A phenylalanine on the target's last helix stood out in this site, with methionine, valine, leucine and isoleucine side chains from the starting binder gathered around its ring. The target was a cyclic nucleotide-binding domain-containing protein from Chloroflexota, and the binder a 69-residue minibinder with three helices.

Target sequence: MINIEKTIGFLQKVPLFQGLKKRQLELLAKRFVEREYASGQEIVTQGQGGEGFFIIISGKAEALRQRSDGTHVVVNTFGPTDFFGELALLDDGLRTATVAAAEQTRCLVLTRWDFLGELQQDVDMSIAILQELAKRFRFALDTL

Starting binder sequence: MDIKNMTNVEIVDMMMKALDIVDNRDDDDDDDDDDDEDDEFIVMVAYIFVFKIESGGLENLIKDYKESQ

Computed backbone of the complex, before any changes:
Amino acid sequence: MINIEKTIGFLQKVPLFQGLKKRQLELLAKRFVEREYASGQEIVTQGQGGEGFFIIISGKAEALRQRSDGTHVVVNTFGPTDFFGELALLDDGLRTATVAAAEQTRCLVLTRWDFLGELQQDVDMSIAILQELAKRFRFALDTL
Amino acid sequence: MDIKNMTNVEIVDMMMKALDIVDNRDDDDDDDDDDDEDDEFIVMVAYIFVFKIESGGLENLIKDYKESQ
């Protein structure tokens, strides 16, 4: 059971969703479920089923890539309000990233079908997300 | 379109195309038939971008794009 009002307040802090209206955040909040992960637990496992969009509420997670010598390297780190998705699992190049909790971590999780469904039902949500990403893209182009 | 094999440059190009469609979107004048294809494309691009550029990934995407130019 997710407290919807707390979830909406949290989603307003997620940079990806800054262009969304409160009603759109309410619709997303109703679809998210909360999951907890213990330190060292894999949140996304390369090659497994289950395809979701994850946002960290609290804790820390790391993306781990297995090197050719069998060792792992941290290639990304996620903290509160950061997001990651299992659709990196559709990348056939290298099946490169398991995401594991680095400490006790709580996530909001949305299945890819629910997320795609919300985007399809509300194209204005898709436009707002793209416009937010474009702002960040254009800013980084001008400064990098 | 096979999103599994798209390079970062191709994804950026697709985003730019989608944004051009959004910028030229007219609320009142158009026949709905053509807009349905544009809407499907917009949704697909948003979906791909969200899952491809997890937090911290946008900067890497931009570096690859600039290096390809």
């Amino acid at each position: 059971m997710i407290n919807i009002e707390k979830t909406i307040g949290f989603l307003q802090k997620v940079p990806l969703f800054q262009g969304l209206k409160k009603r759109q955040l309410e619709l997303l909040a109703k679809r998210f479920v909360e999951r907890e992960y213990a330190s060292g637990q894999e949140i996304v496992t390369q090659g497994q089923g289950g395809e979701g969009f994850f946002i960290i509420i609290s804790g820390k997670a790391e993306a781990l890539r297995q090197r050719s010598d069998g060792t792992h390297v941290v290639v990304n780190t996620f903290g509160p309000t950061d997001f990651f998705g299992e659709l990196a699992l559709l990348d056939d190049g290298l099946r490169t990233a398991t995401v594991a909790a680095a400490e006790q971590t709580r996530c909001l999780v949305l299945t890819r079908w629910d997320f795609l469904g919300e985007l399809q039902q509300d194209v204005d949500m898709s436009i707002a997300i793209l416009q937010e990403l474009a702002k960040r893209f254009r800013f980084a182009l001008d400064t990098l | 379109m096979d999103i599994k094999n798209m390079t970062n440059v191709e994804i950026v190009d697709m985003m730019m195309k989608a944004l051009d469609i959004v910028d030229n979107r007219d609320d009142d004048d158009d026949d709905d038939d053509d807009d349905d294809e544009d809407d499907e494309f917009i949704v697909m691009v948003a979906y791909i971008f969200v899952f491809k550029i997890e937090s911290g990934g946008l900067e890497n995407l931009i570096k690859d794009y600039k290096e390809s130019q």

That phenylalanine, Phe137, belonged to a largely nonpolar target surface that ran from Leu116 and Val123 past Leu130 to Leu141. Each design added mutations to the best binder so far, called the template. All structures and binding outcomes here were predicted by computation, and none came from an assay.

## Design 1: V22I and E54M

Binder Val22, in helix 1, touched target Ile127 and Gln131, while Glu54, in helix 2, lay against target Phe78 and Phe84. In the prediction, V22I with E54M seemed to help binding, and this design became the template. Ile22 kept only target Ile127, and Met54 settled against target Phe53, Phe83 and Phe84. Methionine probably suited these aromatic neighbours better than a carboxylate did, although neither mutation was tested alone.

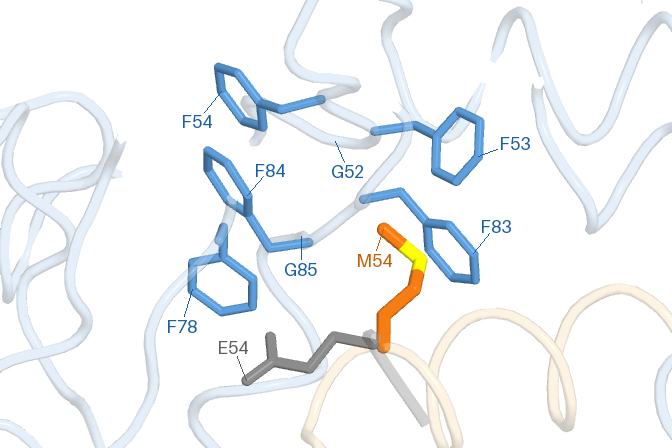
E54M is shown with the old side chain in gray, the new one in orange, and target residues including Phe53, Phe78, Phe83 and Phe84 in blue. Throughout, dashed lines are the polar contacts of just the one model drawn; the text counts only contacts that most of the models share.

## Design 2: I22W and I62Y

Binder Ile22 rested on target Ile127, and Ile62, in helix 3, on target Phe137, Ala140 and Leu141. When I22W and I62Y were introduced, predicted binding weakened. Both rings kept those partners and Tyr62 also reached target Leu144, but binder Leu58 lost target Phe137 and Ala140. The added bulk may have disturbed neighbouring packing.

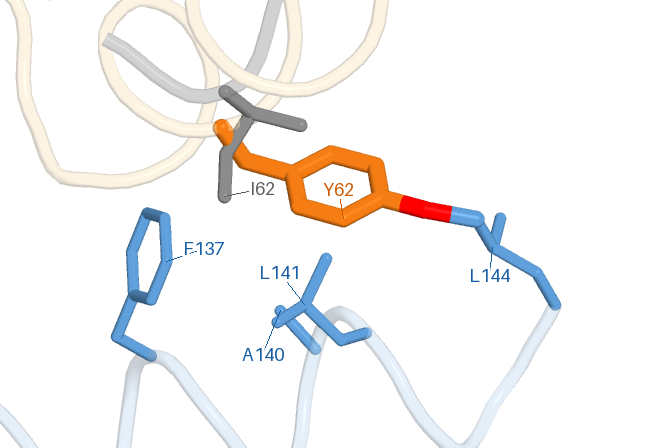
I62Y is shown beside target Phe137, Ala140, Leu141 and Leu144.

## Design 3: I42K and I53V

In helix 2, binder Ile42 grazed target Val123, Ser126, Ile127 and Leu130, while Ile53 met target Leu133. With I42K and I53V in place, the binder was predicted to fall far short of the template. It could not be placed reliably on the target. A charge facing a mostly nonpolar patch was a plausible cause, though shortening residue 53 may have contributed.

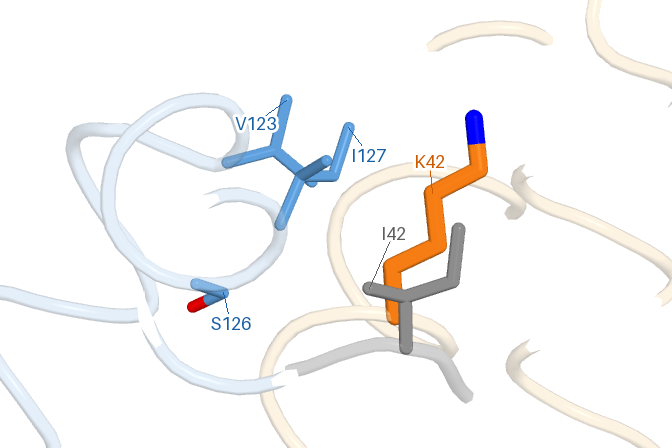
I42K is overlaid on the template's pose near target Val123, Ser126 and Ile127.

## Design 4: A18L and V43Y

Binder Ala18, in helix 1, only brushed target Leu130, and Val43, in helix 2, contacted target Leu119 and Gln120. Adding A18L and V43Y was expected to make binding much weaker. No dependable arrangement of the complex emerged, so crowding by either larger side chain remained a conjecture.

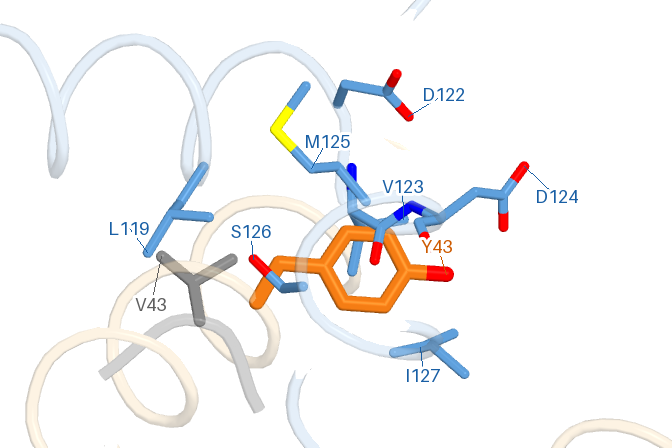
V43Y is superimposed on the template's pose beside target Leu119, Val123 and Ser126.

## Design 5: D39Y and S55F

Toward opposite ends of helix 2, binder Asp39 touched target Val123, and Ser55 touched target Ala88 and Asp91. D39Y with S55F appeared to hurt modelled binding. Tyr39 stayed on target Val123, but Phe55 merely skimmed target Gly85, and binder Tyr47 and Phe51 lost target Phe115 and Leu87, respectively. The new rings apparently offered too little to offset looser packing between them.

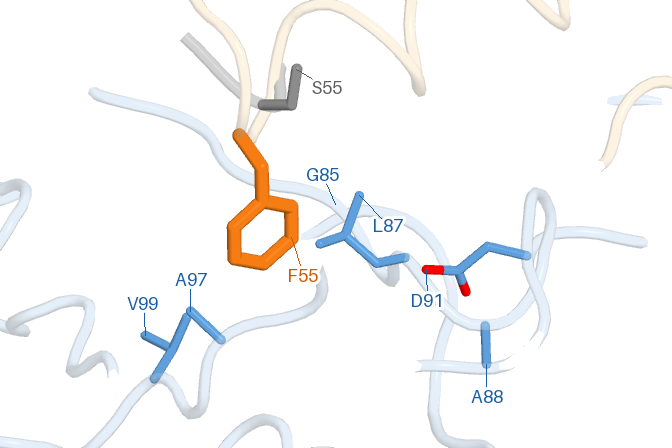
S55F is shown with target Gly85, Leu87, Ala88 and Asp91.

## Design 6: K4R and F49D

Binder Lys4, in a loop, lay against target Leu90, and Phe49, in helix 2, against target Leu133. Once K4R and F49D entered the template, predicted binding dropped sharply, and the binder's position became uncertain. K4R preserved the charge, so suspicion fell mainly on F49D: an aspartate beside leucine would give up water without gaining a polar partner.

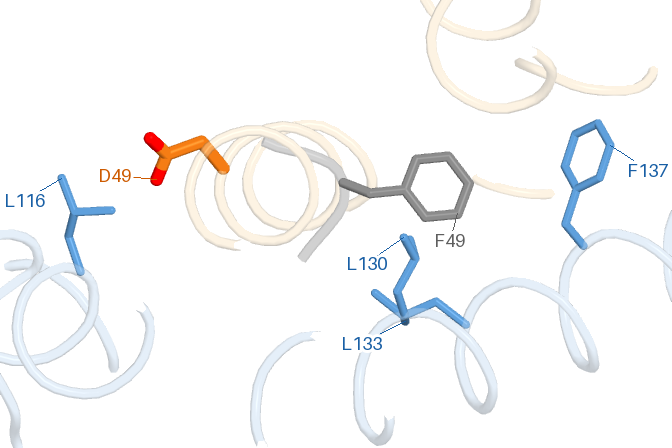
F49D is laid onto the template's pose among target Leu116, Leu130, Leu133 and Phe137.

## Design 7: I3L and I42M

Binder Ile3, in a loop, made glancing contact with target Leu87, as Ile42 did with the patch around target Ile127. Carrying I3L and I42M, the binder underperformed the template in the prediction. Leu3 had no steady partner, and Met42 packed against target Ile127 and Leu130. Other contacts formed nearby, while binder Tyr65 lost target Phe137. These mixed changes did not clearly explain the decline.

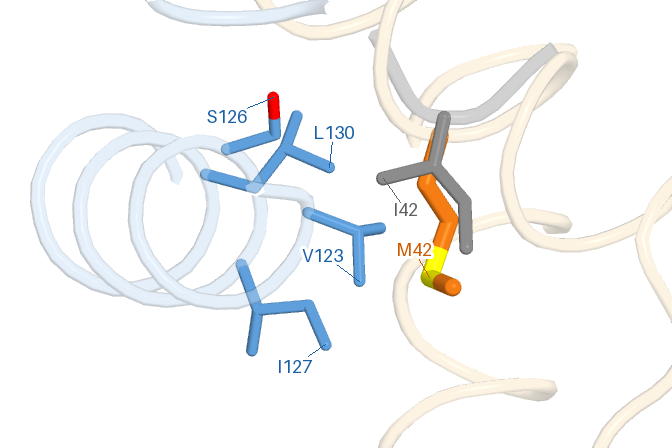
I42M is shown against target Val123, Ser126, Ile127 and Leu130.

## Design 8: A46Q and F51I

Within helix 2, binder Ala46 sat on target Ser126, and Phe51 on target Leu87 and Phe115. A46Q and F51I together were expected to weaken binding. Gln46 reached target Leu119, Ser126, Ile129 and Leu130, but Ile51 made no lasting contact, and binder Val50 lost target Phe115. Burying a polar amide, removing the ring, or both could have been responsible.

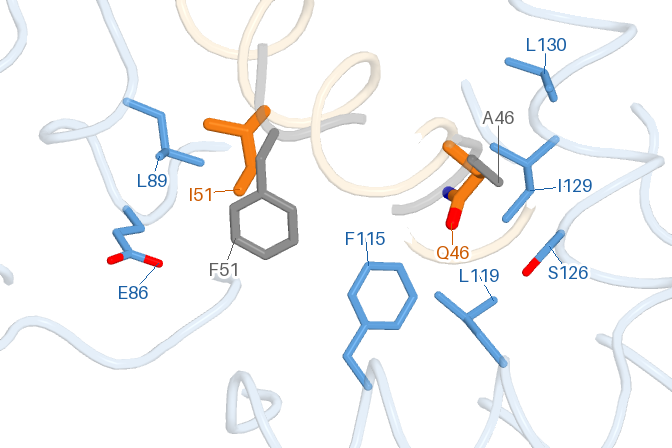
A46Q and F51I are shown with target residues including Phe115, Leu119, Ser126 and Leu130.

## Design 9: A18L and Y65F

Binder Ala18 lay just within reach of target Leu130, while Tyr65, in helix 3, covered target Phe137 and Leu141. A18L with Y65F seemed to damage computed binding severely, leaving no trustworthy model of the complex. Both designs containing A18L had fared this way, suggesting limited room at position 18, although a role for the tyrosine hydroxyl could not be excluded.

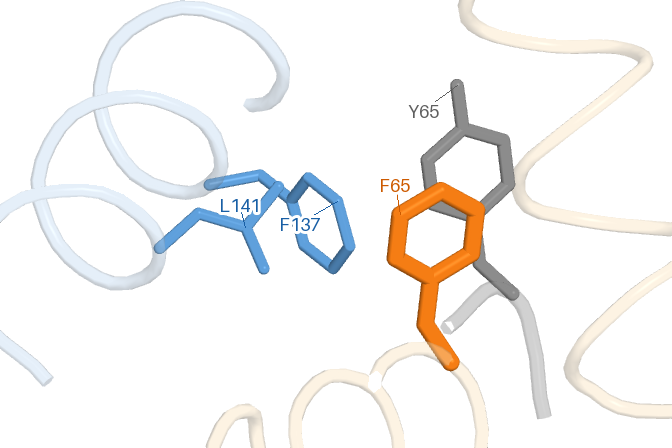
Y65F is shown next to target Phe137 and Leu141.

## Design 10: I42E and L61I

Binder Ile42 lightly touched the target surface from Val123 to Leu130, and Leu61, in helix 3, grazed target Phe137. When I42E and L61I were introduced, predicted binding was greatly weakened, and no convincing placement was found. Charges of both signs at position 42 had now accompanied larger losses than methionine, pointing to a nonpolar preference, though each came with a second mutation.

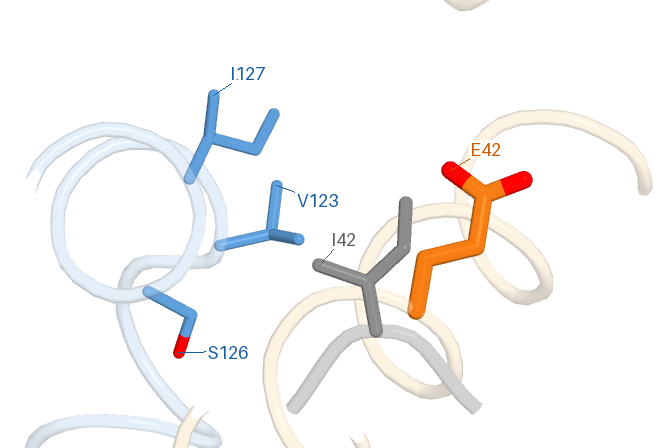
I42E is overlaid on the template's pose by target Val123, Ser126 and Ile127.

## Design 11: F51P and I62F

Binder Phe51 contacted target Leu87 and Phe115, and Ile62 contacted target Phe137, Ala140 and Leu141. With F51P and I62F in place, the binder trailed the template badly in the prediction, and its orientation was unresolved. Proline lacks the backbone amide hydrogen and may have disrupted helix 2, while an aromatic ring at position 62 had already accompanied one decline.

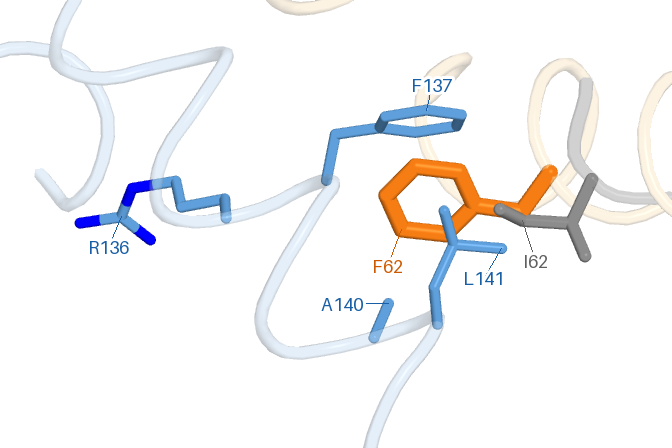
I62F is shown with target Arg136, Phe137, Ala140 and Leu141.

## Design 12: D26Q and V43K

Binder Asp26, in helix 1, had no steady target contact, and Val43 leaned on target Leu119 and Gln120. Adding D26Q and V43K was predicted to make binding tighter, and this design became the template. The binder shifted, and Gln26 brushed target Gln131. Lys43 lay along target Gln120 and Val123 and formed hydrogen bonds with Gln120 involving the backbone of each residue. Lysine's hydrocarbon stem and polar tip plausibly suited this helix end on the target, but its effect was not separated from that of D26Q.

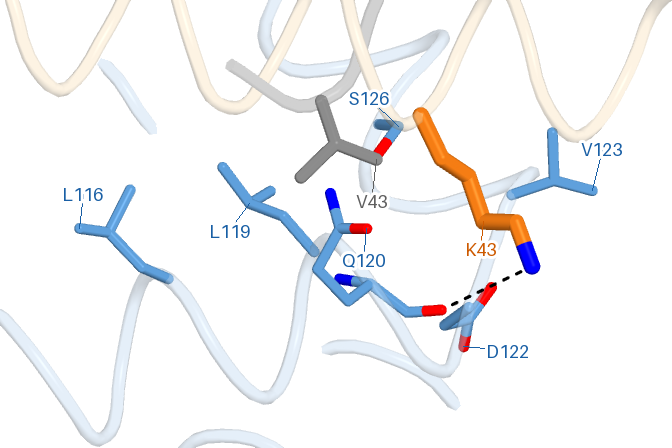
V43K is shown among target Leu119, Gln120, Asp122 and Val123.

## Design 13: D39E and A46V

In the new template, binder Asp39 met target Val123, and Ala46 met target Ser126 and Leu130. D39E with A46V seemed to impair modelled binding. Both positions kept their partners, but binder Ile42 lost target Val123 and Ile127, and binder Val45 lost target Leu130. The branched valine may have propped helix 2 away from the surface.

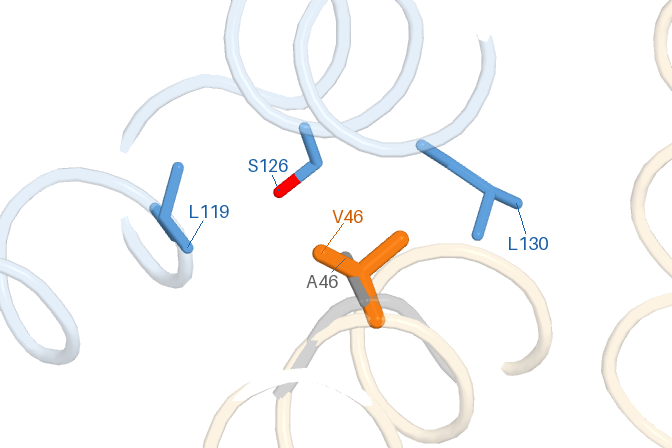
A46V is shown facing target Leu119, Ser126 and Leu130.

## Design 14: I48A and L58F

Binder Ile48, in helix 2, made no persistent target contact, whereas Leu58, in helix 3, touched target Leu90 and Phe137. Introducing I48A and L58F left predicted binding essentially unchanged, and the template was retained. Ala48 remained out of contact, and Phe58 added target Arg136 to the existing partners. Both positions appeared tolerant, unless opposing effects cancelled.

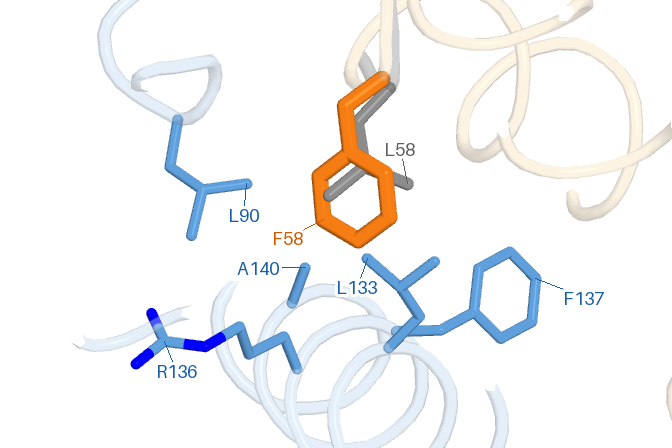
L58F is shown near target Leu90, Leu133, Arg136 and Phe137.

## Design 15: F49M and M54F

Binder Phe49 rested on target Leu133, and Met54 now lay against target Glu86, Leu87 and Arg112. With F49M and M54F, the binder was computed to underperform the template. Met49 touched target Leu130 and Leu133, but Phe54 found no stable partner, and binder Phe51 lost target Trp113. A rigid ring perhaps fitted less well where flexible methionine had been.

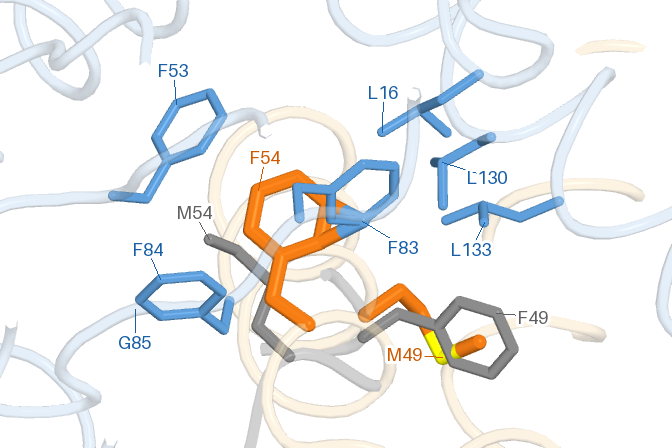
M54F and F49M are shown with target Phe53, Phe83, Leu130 and Leu133, the template being laid onto the new pose.

## Design 16: V12A and M54F

Binder Val12, in helix 1, pressed on target Phe137, and Met54 on target Glu86, Leu87 and Arg112. Adding V12A and M54F was expected to make binding far weaker. Ala12 scarcely reached target Phe137, Phe54 kept only target Leu87, and binder Phe51 again lost target Trp113. Since the previous design shared M54F, the steeper fall suggested that trimming Val12 cost more than F49M had.

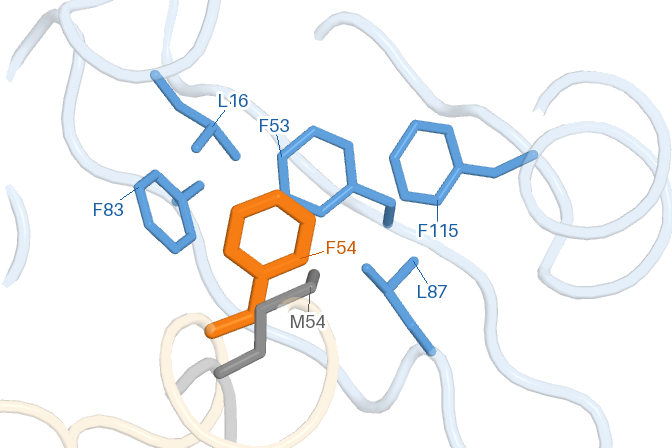
M54F is shown near target Phe53, Phe83, Leu87 and Phe115, with the template superimposed on the new pose.

## Design 17: A46K and G57I

Binder Ala46 sat against target Ser126 and Leu130, while Gly57, in the loop before helix 3, had no regular target partner. A46K with G57I seemed very harmful to predicted binding, and the binder took up no reliable position. Lysine may have been too large, like glutamine and valine at position 46, and replacing glycine could also have strained the turn.

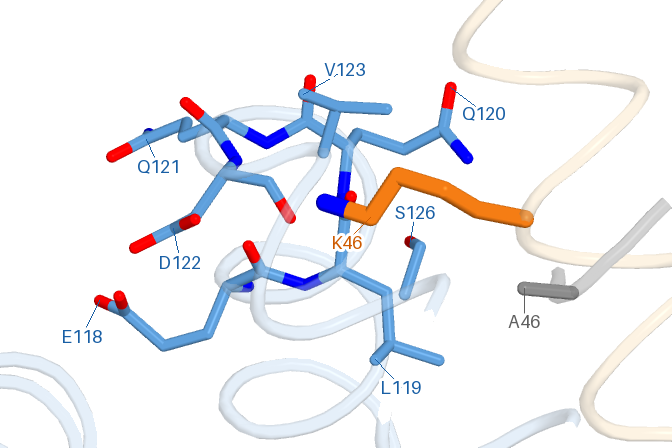
A46K is laid onto the template's pose beside target Leu119, Val123 and Ser126.

## Design 18: K43F and L61M

Binder Lys43 hydrogen-bonded to target Gln120 and touched target Val123, and Leu61 contacted target Phe137. When K43F and L61M were introduced, computed binding fell steeply. The binder shifted, with Met61 still on target Phe137. Phe43 met target Leu116, Leu119 and Gln120, but the hydrogen bonds were gone. Together with the earlier tyrosine, this suggested that an aromatic ring served position 43 poorly.

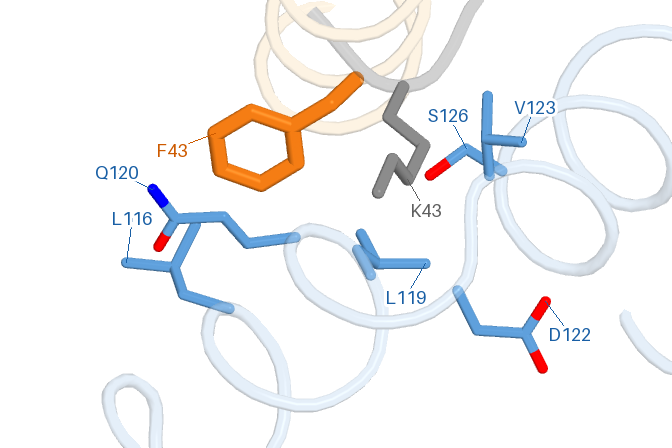
K43F is shown with target Leu116, Leu119, Gln120 and Val123.

## Design 19: M15I and Y47L

Binder Met15, in helix 1, spanned target Ala134 and Phe137, and Tyr47, in helix 2, spanned target Leu116 and Gln120. With M15I and Y47L in place, the binder was predicted to perform far below the template. Leu47 kept both partners and added target Leu119, whereas Ile15 only grazed target Leu130. Losing methionine's reach toward target Phe137 was a likely cause, though binder Phe51, Met54 and Lys66 also lost contacts.

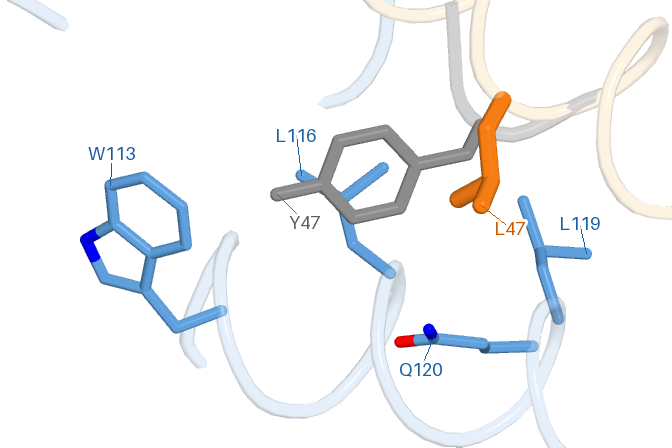
Y47L is shown beside target Trp113, Leu116, Leu119 and Gln120.

## The resulting binder

Design 12 was the best overall, carrying V22I, D26Q, V43K and E54M. It was predicted to bind far better than the starting binder, and its interface was modelled with confidence.

Final binder sequence: MDIKNMTNVEIVDMMMKALDIIDNRQDDDDDDDDDDEDDEFIKMVAYIFVFKIMSGGLENLIKDYKESQ

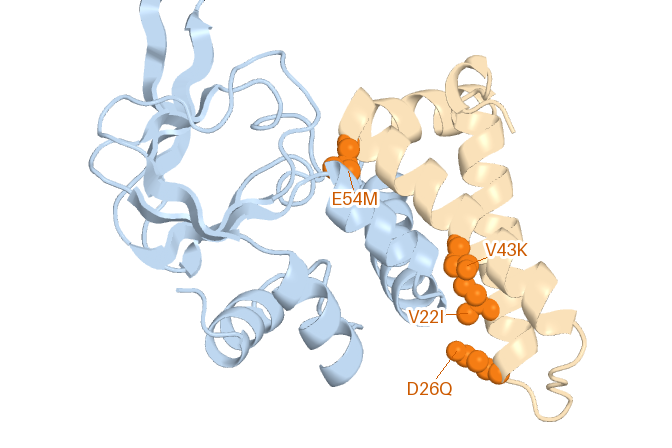
The whole final complex is shown with the target in pale blue, the binder in pale orange, and side chains that differ from the start as orange spheres.

The predictions favored a nonpolar collar around target Phe137, built from binder Val12, Met15, Leu58, Leu61, Ile62 and Tyr65, with binder Lys66 hydrogen-bonding to the backbone of target Leu141 and Leu144. Along binder helix 2, they favored isoleucine at 42, a small alanine at 46 against target Ser126 and Leu130, and aromatic rings at 47, 49 and 51 toward target Leu116, Leu133 and Trp113. They also preferred flexible methionine at 54, and lysine at 43 to pair with target Gln120.

Because mutations came in pairs, each single-position preference remained an inference. With that caution, the predictions favored avoiding charge at binder positions 42 and 49, extra bulk at 18 and 46, shorter reach at 12 and 15, aromatic rings at 43, 54 and 62, and proline within helix 2.